# Nanobody mutations at the interface with a nuclear transport factor 2 family protein

The target is a nuclear transport factor 2 family protein from a Planococcus species.

Target sequence: MAIMKTRDFFEQVNQAFLDNDTSFIKENVTEDVVWTMAGEGVIRGKTAFVEFMEKMGMGDDRDGTLTIDNIITEGPQTAVIGKMTGTMEGTMKTYLYCDIYLLDEQQNGKIKELTSFVTEMKE

Starting nanobody, numbered sequentially: QVQLVESGGGLVQPGGSLRLSCAASGFTFRKYGMSWVRQAPGEGFEWVSSIGKDGKKDDGDSAKGRFTTSRDDAKNTLYLQMSNLQPEDTGVYYCATPKGRGFAGGLISWGQGTQVTVSS

In silico complex, binder last:
């Protein structure tokens, strides 16, 4: 039986990013995790992943959202698709995102790879 | 649109110094924290240092004692003064802000980077 993660797990991951909750991330990624920010760059290893969350996170802006519109799973890979909002220069901006997770079945479904795609919605 | 443009990289001998600049536009620079990040060949990103909108600095282990981050809000420019450079400091240096796009869990903008090569 393949290890499946539920919508609740990905909601928890999203909430951890919004809250800068590095404890949840530390427990749920592999030591050799790779985080690819498509078109931007790559972060390798749990230490670097956590450091980026702590040092490059959203700061004190608390009005952002990160919602899930759809989840598509095939085998160990899950695409989480949704919208995120944040305020920039007093204006709320909305982005479409797709986060593709590869889970490591050998490690109880810890996140082995995360690939993030983000594009701004123009209105 | 947010734009970050790094400059000042180059080839330097071990023990040498470089001053990197990051010109920012498309946002109110003084309202946001800024960071320096680097990537050595074949490696992932390594955080180098951050400076908050209030001027408070936070340096990574690799930067401590050798690199000084500063900002000039009147010129919308972030600086990294690097001294006593060693071959392991070779890489592409990026400036970044936590405001923008490109985060699975946040809004980060990046520049295109400037190459620093430390070689005899």
């Amino acid at each position: 039986m393949a290890i499946m993660k539920t919508r609740d797990f990905f909601e928890q991951v999203n909430q951890a990013f919004l809250d800068n909750d590095t404890s949840f991330i530390k427990e749920n990624v592999t030591e050799d995790v790779v985080w690819t920010m498509a078109g931007e760059g790559v972060i390798r290893g749990k230490t670097a992943f956590v450091e980026f969350m702590e040092k490059m996170g959203m700061g004190d802006d608390r009005d952002g959202t990160l919602t899930i519109d759809n989840i598509i799973t095939e085998g160990p890979q899950t695409a989480v698709i949704g919208k995120m909002t944040g305020t920039m220069e007093g204006t709320m901006k909305t982005y479409l995102y797709c986060d593709i997770y590869l889970l490591d079945e050998q490690q109880n479904g810890k996140i082995k790879e995360l690939t993030s795609f983000v594009t701004e919605m123009k209105e | 649109q947010v734009q970050l443009v790094e400059s000042g990289g180059g080839l330097v001998q071990p023990g040498g110094s470089l001053r990197l600049s990051c010109a920012a536009s498309g946002f109110t620079f003084r309202k946001y924290g800024m960071s320096w990040v680097r990537q050595a060949p074949g490696e992932g990103f390594e955080w180098v240092s951050s400076i908050g909108k209030d001027g408070k600095k936070d340096d990574g282990d690799s930067a401590k004692g050798r690199f000084t981050t500063s900002r000039d809000d009147a010129k919308n420019t972030l600086y990294l003064q690097m001294s006593n450079l060693q071959p392991e400091d070779t890489g592409v240096y990026y400036c970044a802000t936590p405001k923008g796009r490109g985060f699975a869990g946040g809004l980060i903008s990046w520049g295109q980077g400037t190459q620093v090569t430390v070689s005899s």

Every structure and effect reported here is computed, not measured.

## The CDR loops and the target's methionines

Trial 1 introduces Thr28Tyr in CDR1 and Arg101Val and Leu107Val in CDR3, and predicted binding is on par with that of the starting design. Position 28 keeps its backbone hydrogen bond to target Glu89 but loses the side-chain one. Val101 gains contact with target Met84, while Val107 retains the leucine's partners, target Met84 and Tyr95. Gain and loss may cancel, and the starting design remains the running best.

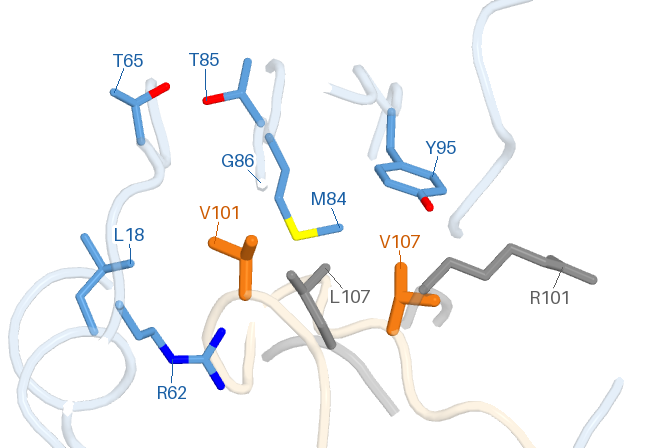
Arg101Val and Leu107Val near target Met84 and Tyr95, with the old binder overlaid on the new pose (old side chains gray, new ones orange, target residues blue). The close-ups each come from a single predicted structure, whose polar contacts are dashed; a bond that most other predictions lack is treated as absent in the text.

Under the Ala96Tyr, Gly100Pro and Gly105Leu mutations of trial 2, interaction with the target is predicted to be disfavoured. Beforehand, Ala96 only grazes target Met56, and neither glycine has a consistent partner. The variant cannot be placed reliably, so contacts offer no explanation, though CDR3 may need the flexibility or small size of the original residues.

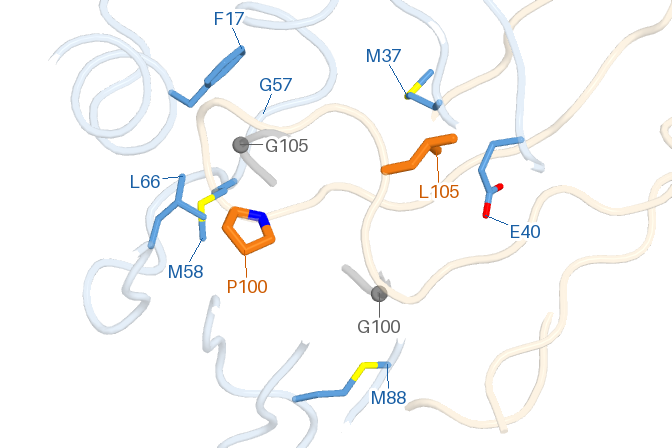
Gly105Leu and Gly100Pro, overlaid on the earlier pose, with target Phe17, Met37 and Met88.

In trial 3, Ser50Trp in CDR2 reduces predicted binding. Tryptophan, like serine, only brushes target Lys55, and new contacts from binder Phe103 to target Leu66 and Asp99 do not compensate. The contacts leave the loss unexplained, but this lone mutation suggests that position 50 accommodates a large ring poorly.

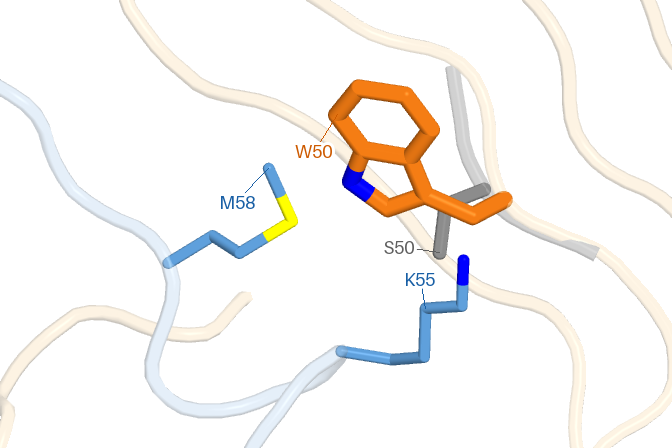
Ser50Trp beside target Lys55 and Met58.

Trial 4 sets Ser35Thr with Ala104Asn against the running best, and modelled binding is indistinguishable. Threonine preserves the serine's hydroxyl and its contact with target Met56. Ala104 lies at the fringe of target Phe17, Trp35, Leu66 and Asp99, and Asn104 skims only Phe17, so little appears to be at stake.

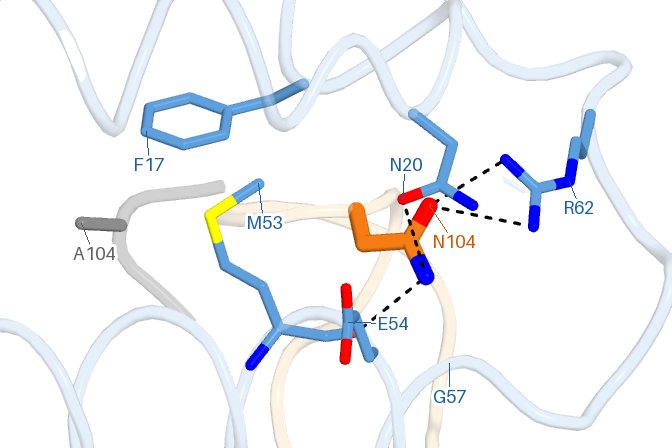
Ala104Asn with target Phe17, Asn20 and Met53, the old binder overlaid on the new pose.

After Phe27Tyr and Gly102Leu in trial 5, expected binding is level with that of the running best. Position 27 keeps target Met88 but loses Glu89. Leu102 rests against target Met56, whereas the glycine only grazes Met84. Elsewhere, binder Gly33 and Ser50 gain hydrogen bonds to target Asp60 and Lys55, so added contacts need not bring a better prediction.

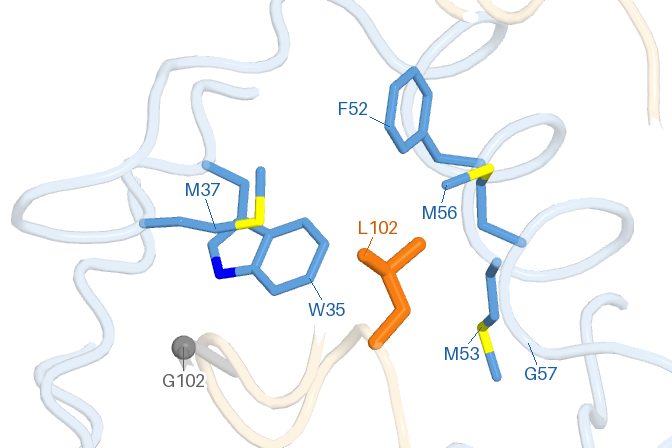
Gly102Leu with target Phe52, Met53 and Met56, the old binder overlaid on the new pose.

With Asp58Glu and Leu107Trp in trial 6, the interaction is predicted to be essentially unaffected. The longer acid keeps the salt bridge to target Lys55 and also reaches Met58. Trp107 holds target Tyr95 but gives up Met84, and the pose shifts, possibly to accommodate the ring.

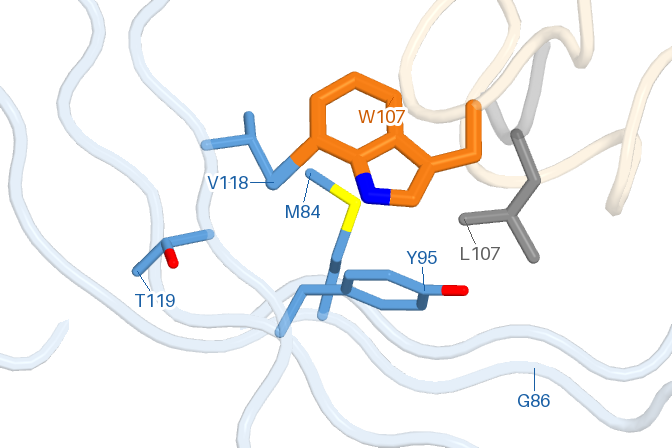
Leu107Trp near target Met84, Tyr95 and Val118.

In trial 7, Tyr32Lys with Ser50Tyr lowers predicted binding. Position 32 exchanges a hydrogen bond to target Glu89 for a marginal approach to Asp60, while Tyr50 now leans on target Lys55. Binder Leu107 and Ile108 gain contacts, but Phe27 loses target Met88, and framework Phe45 loses target Met37 and Glu40. A ring at 50 is again suspect, although its effect is not isolated here.

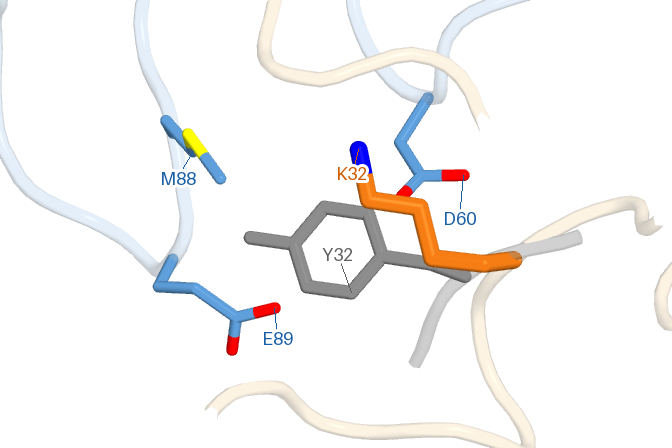
Tyr32Lys with target Asp60, Met88 and Glu89.

## CDR3 and the surface around target Phe17

Trial 8 compares Ser35Gly plus Gly105Ala with the running best, still the starting design, and computed binding is inferior. Without a side chain, position 35 loses target Met56 and only skims Met58. Ala105 approaches target Trp35, Asp99, Ser116 and Val118 without settling against them, and binder Phe45 again loses target Glu40. Either mutation could be responsible.

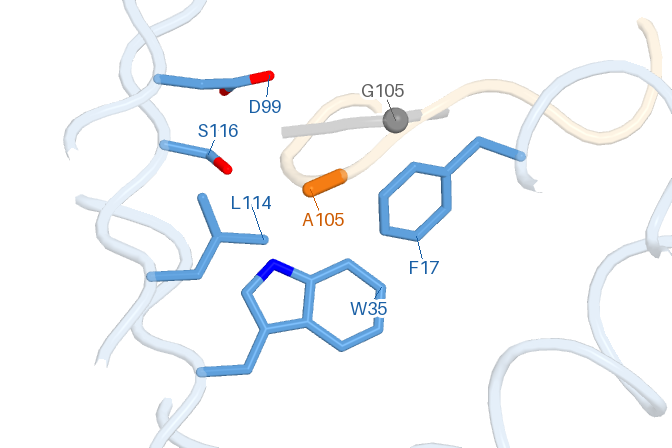
Gly105Ala near target Trp35, Asp99 and Ser116, the old binder overlaid on the new pose.

Predicted binding after Gly102Asn, in trial 9, is better than that of the running best. The glycine grazes target Met84, and the asparagine lies just as loosely by target Phe17 and Leu18, so direct contacts do not explain the gain. Replacing a flexible glycine may favour a different loop shape. The mutation is carried forward.

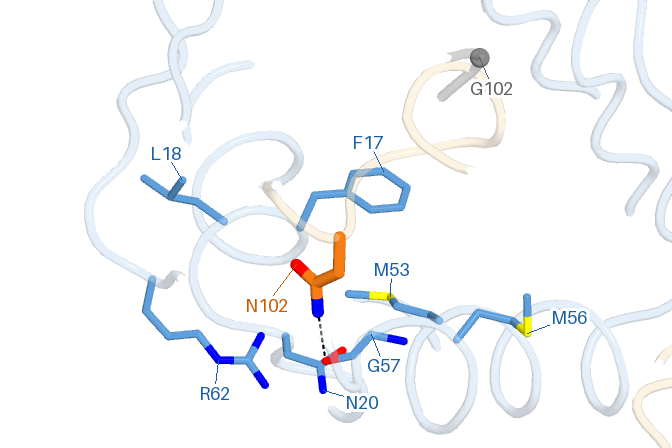
Gly102Asn near target Phe17 and Leu18, the old binder overlaid on the new pose.

Under Tyr32Phe, Phe103Leu and Gly106Gln in trial 10, the modelled interaction is disfavoured. Phe32 lacks the hydroxyl and loses both the hydrogen bond to the target Glu89 backbone and contact with Met88. Position 103 leaves target Phe17, Leu66 and Asp99 for Met84, while Gln106 takes up Phe17. The pose also shifts, and no single cause can be assigned.

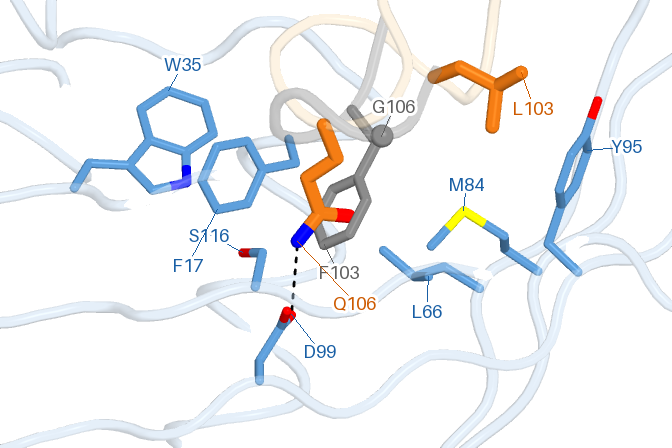
Phe103Leu and Gly106Gln with target Phe17, Leu66, Met84 and Asp99.

In trial 11, Gly100Phe with Ala104Gly improves predicted binding. Where Gly100 has no stable partner, the ring lies against target Thr85, Gly86, Lys93 and Tyr95. Position 104 loosens its contact with target Trp35, and binder Thr97 gains a hydrogen bond to target Arg62. The surface buried by Phe100 and the freedom of Gly104 could each contribute. Both join the running best.

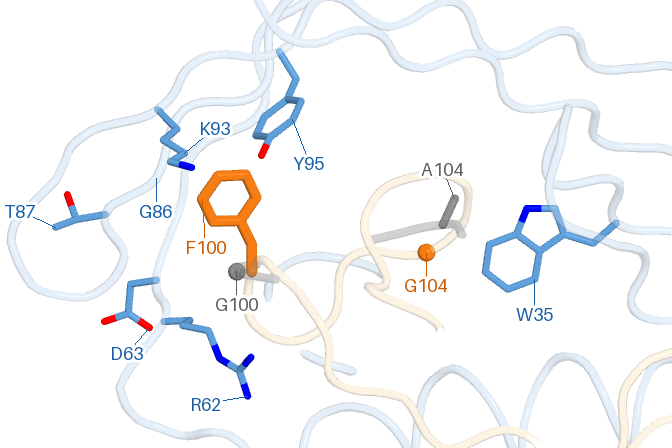
Gly100Phe and Ala104Gly with target Trp35, Gly86, Lys93 and Tyr95.

Trial 12 sets Ser50Tyr, Asn102Val and Gly104Phe against this design, and predicted binding is far inferior. The hydrogen bond from position 50 moves from the backbone of target Lys55 to that of Met58. Val102 touches target Leu18 but lacks the asparagine's hydrogen bond to it. Phe104 fits against target Phe17, Leu66, Met84 and Asp99, while binder Tyr32 and Val37 lose target Arg62 and Met56, respectively. The result agrees with a penalty for bulk at 50, though the other mutations may add to it.

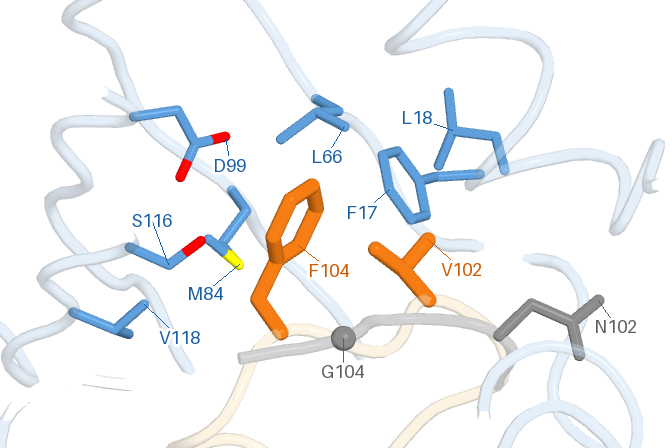
Gly104Phe and Asn102Val with target Phe17, Leu18, Leu66 and Met84.

## CDR3 along target Gly64, Met84 and Asp99

After Phe100Leu, Asn102Gly and Phe103Gly in trial 13, expected binding is worse than that of the running best. Leu100 still reaches target Gly86 and Tyr95. The glycines, however, give up the hydrogen bond from Asn102 to target Leu18 and the packing of Phe103 against target Leu18 and Gly64. With glycine now running from 102 to 106, the loop may be too flexible.

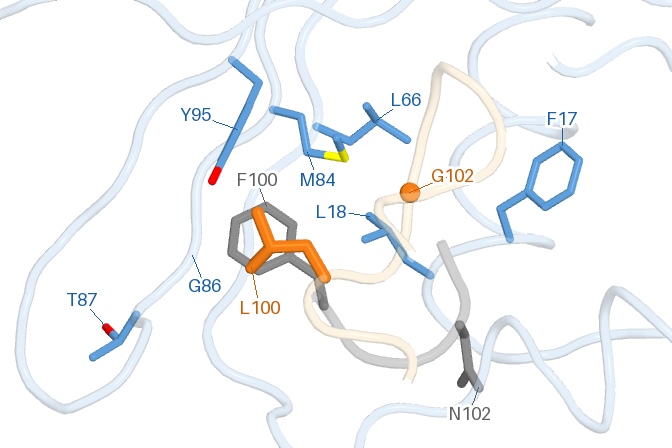
Phe100Leu and Asn102Gly with target Leu18, Met84, Gly86 and Tyr95.

With Phe100Val, Asn102Val and Phe103Ser in trial 14, the computed interaction is about unchanged, and the running best stands. Val100 meets target Met84 and Tyr95. Ser103 makes only glancing contacts, but Val102 takes over target Leu18 and Gly64 from Phe103. This handover may explain why the loop tolerates losing both rings and the asparagine's hydrogen bond.

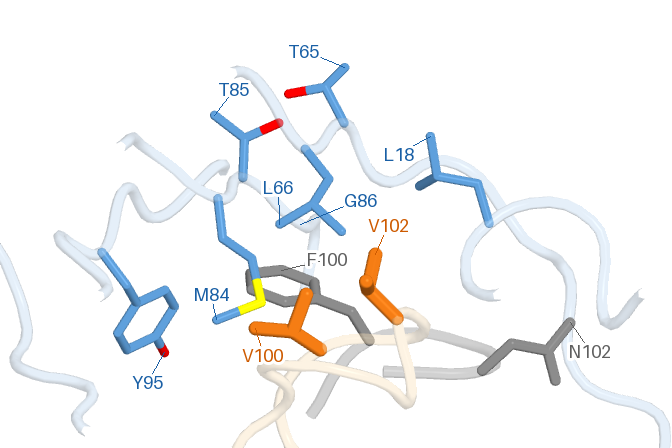
Phe100Val and Asn102Val with target Leu18, Met84 and Tyr95.

In trial 15, Tyr32Arg, Phe103Tyr and Gly106Arg together improve predicted binding. Arg32 trades target Met88 and Glu89 for a salt bridge with Asp60, despite lying close to the like charge of target Arg62. Tyr103 keeps the phenylalanine's partners and adds hydrogen bonds to the backbones of target Thr65 and Thr85. Unlike the barely engaged glycine, Arg106 extends along target Phe17, Trp35, Met84 and Ser116 and forms a salt bridge with Asp99. Its long chain and charged tip plausibly suit this largely hydrophobic patch containing an acid. All three are carried forward, with their separate shares unknown.

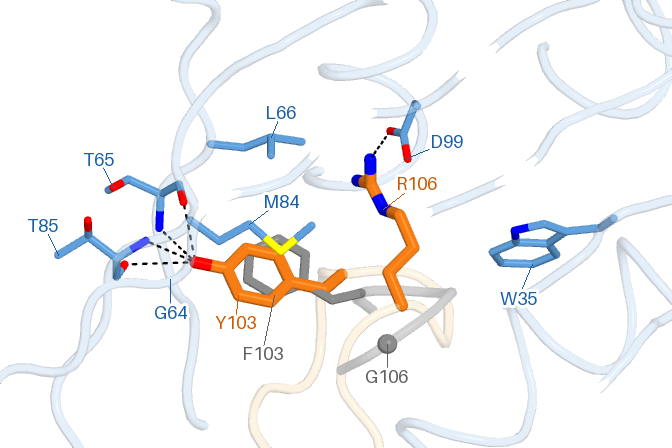
Phe103Tyr and Gly106Arg with target Trp35, Thr65, Thr85 and Asp99.

Trial 16 compares Ile51Val, Tyr103Arg and Arg106Ser with the new running best, and modelled binding is inferior. Position 51 hardly engages the target in either form. Arg103 takes over the salt bridge to target Asp99 and hydrogen-bonds to Asn14, but the tyrosine's bonds to the target backbone disappear, as does the packing at 106. Pairing with Asp99 alone therefore seems insufficient to preserve the gain.

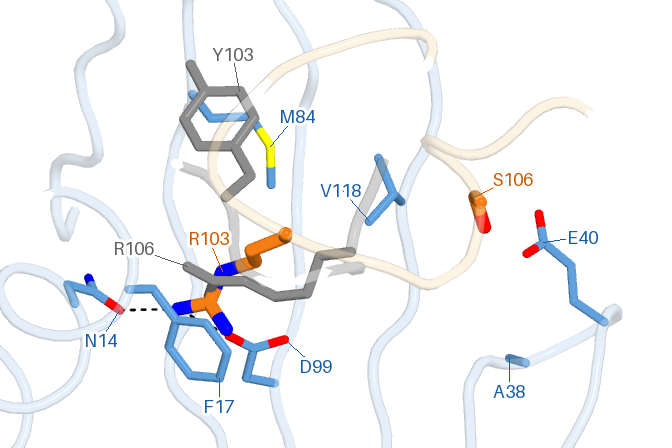
Tyr103Arg and Arg106Ser with target Asn14, Phe17, Met84 and Asp99.

## The whole interface

The best design overall comes from trial 15 and carries Tyr32Arg, Gly100Phe, Gly102Asn, Phe103Tyr, Ala104Gly and Gly106Arg. Its interface is modelled with confidence, and its predicted binding is far better than that of the starting design.

Final sequence: QVQLVESGGGLVQPGGSLRLSCAASGFTFRKRGMSWVRQAPGEGFEWVSSIGKDGKKDDGDSAKGRFTTSRDDAKNTLYLQMSNLQPEDTGVYYCATPKFRNYGGRLISWGQGTQVTVSS

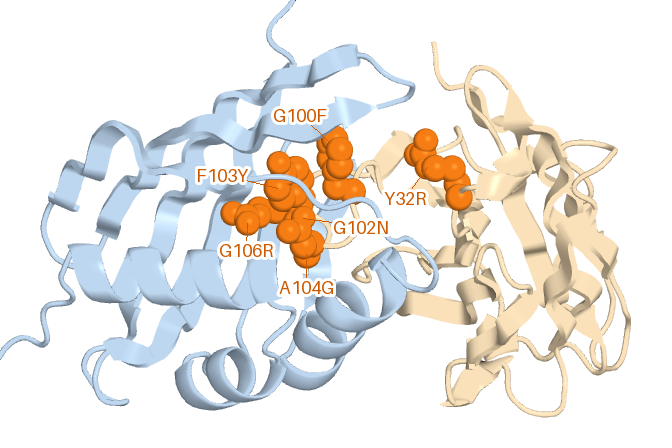
The final complex, with the target pale blue, the binder pale orange and side chains that differ from the start as orange spheres.

The predictions favour a binder with a hydrophobic base. Binder Val37, Phe45, Ile108 and Trp110, none of them varied, cover the area around target Phe52 and Met56, and Phe45 pairs its backbone with that of target Val42. Around this base, the favoured pattern is serine or threonine at 35, serine at 50, an acid at 58 facing target Lys55, and arginine at 32 facing target Asp60.

In CDR3, they favour a hydrophobic residue at 100 near target Gly86, asparagine at 102 beside target Leu18, tyrosine at 103 bonding to the target backbone, arginine at 106 reaching target Asp99, and a hydrophobic residue at 107 against target Tyr95. Only Gly102Asn shows its benefit in isolation.

The predictions disfavour a large aromatic residue at binder position 50. Less certainly, because the mutations come in groups, they also argue against replacing Gly105, removing the side chain at 35, or turning the middle of CDR3 entirely into glycine.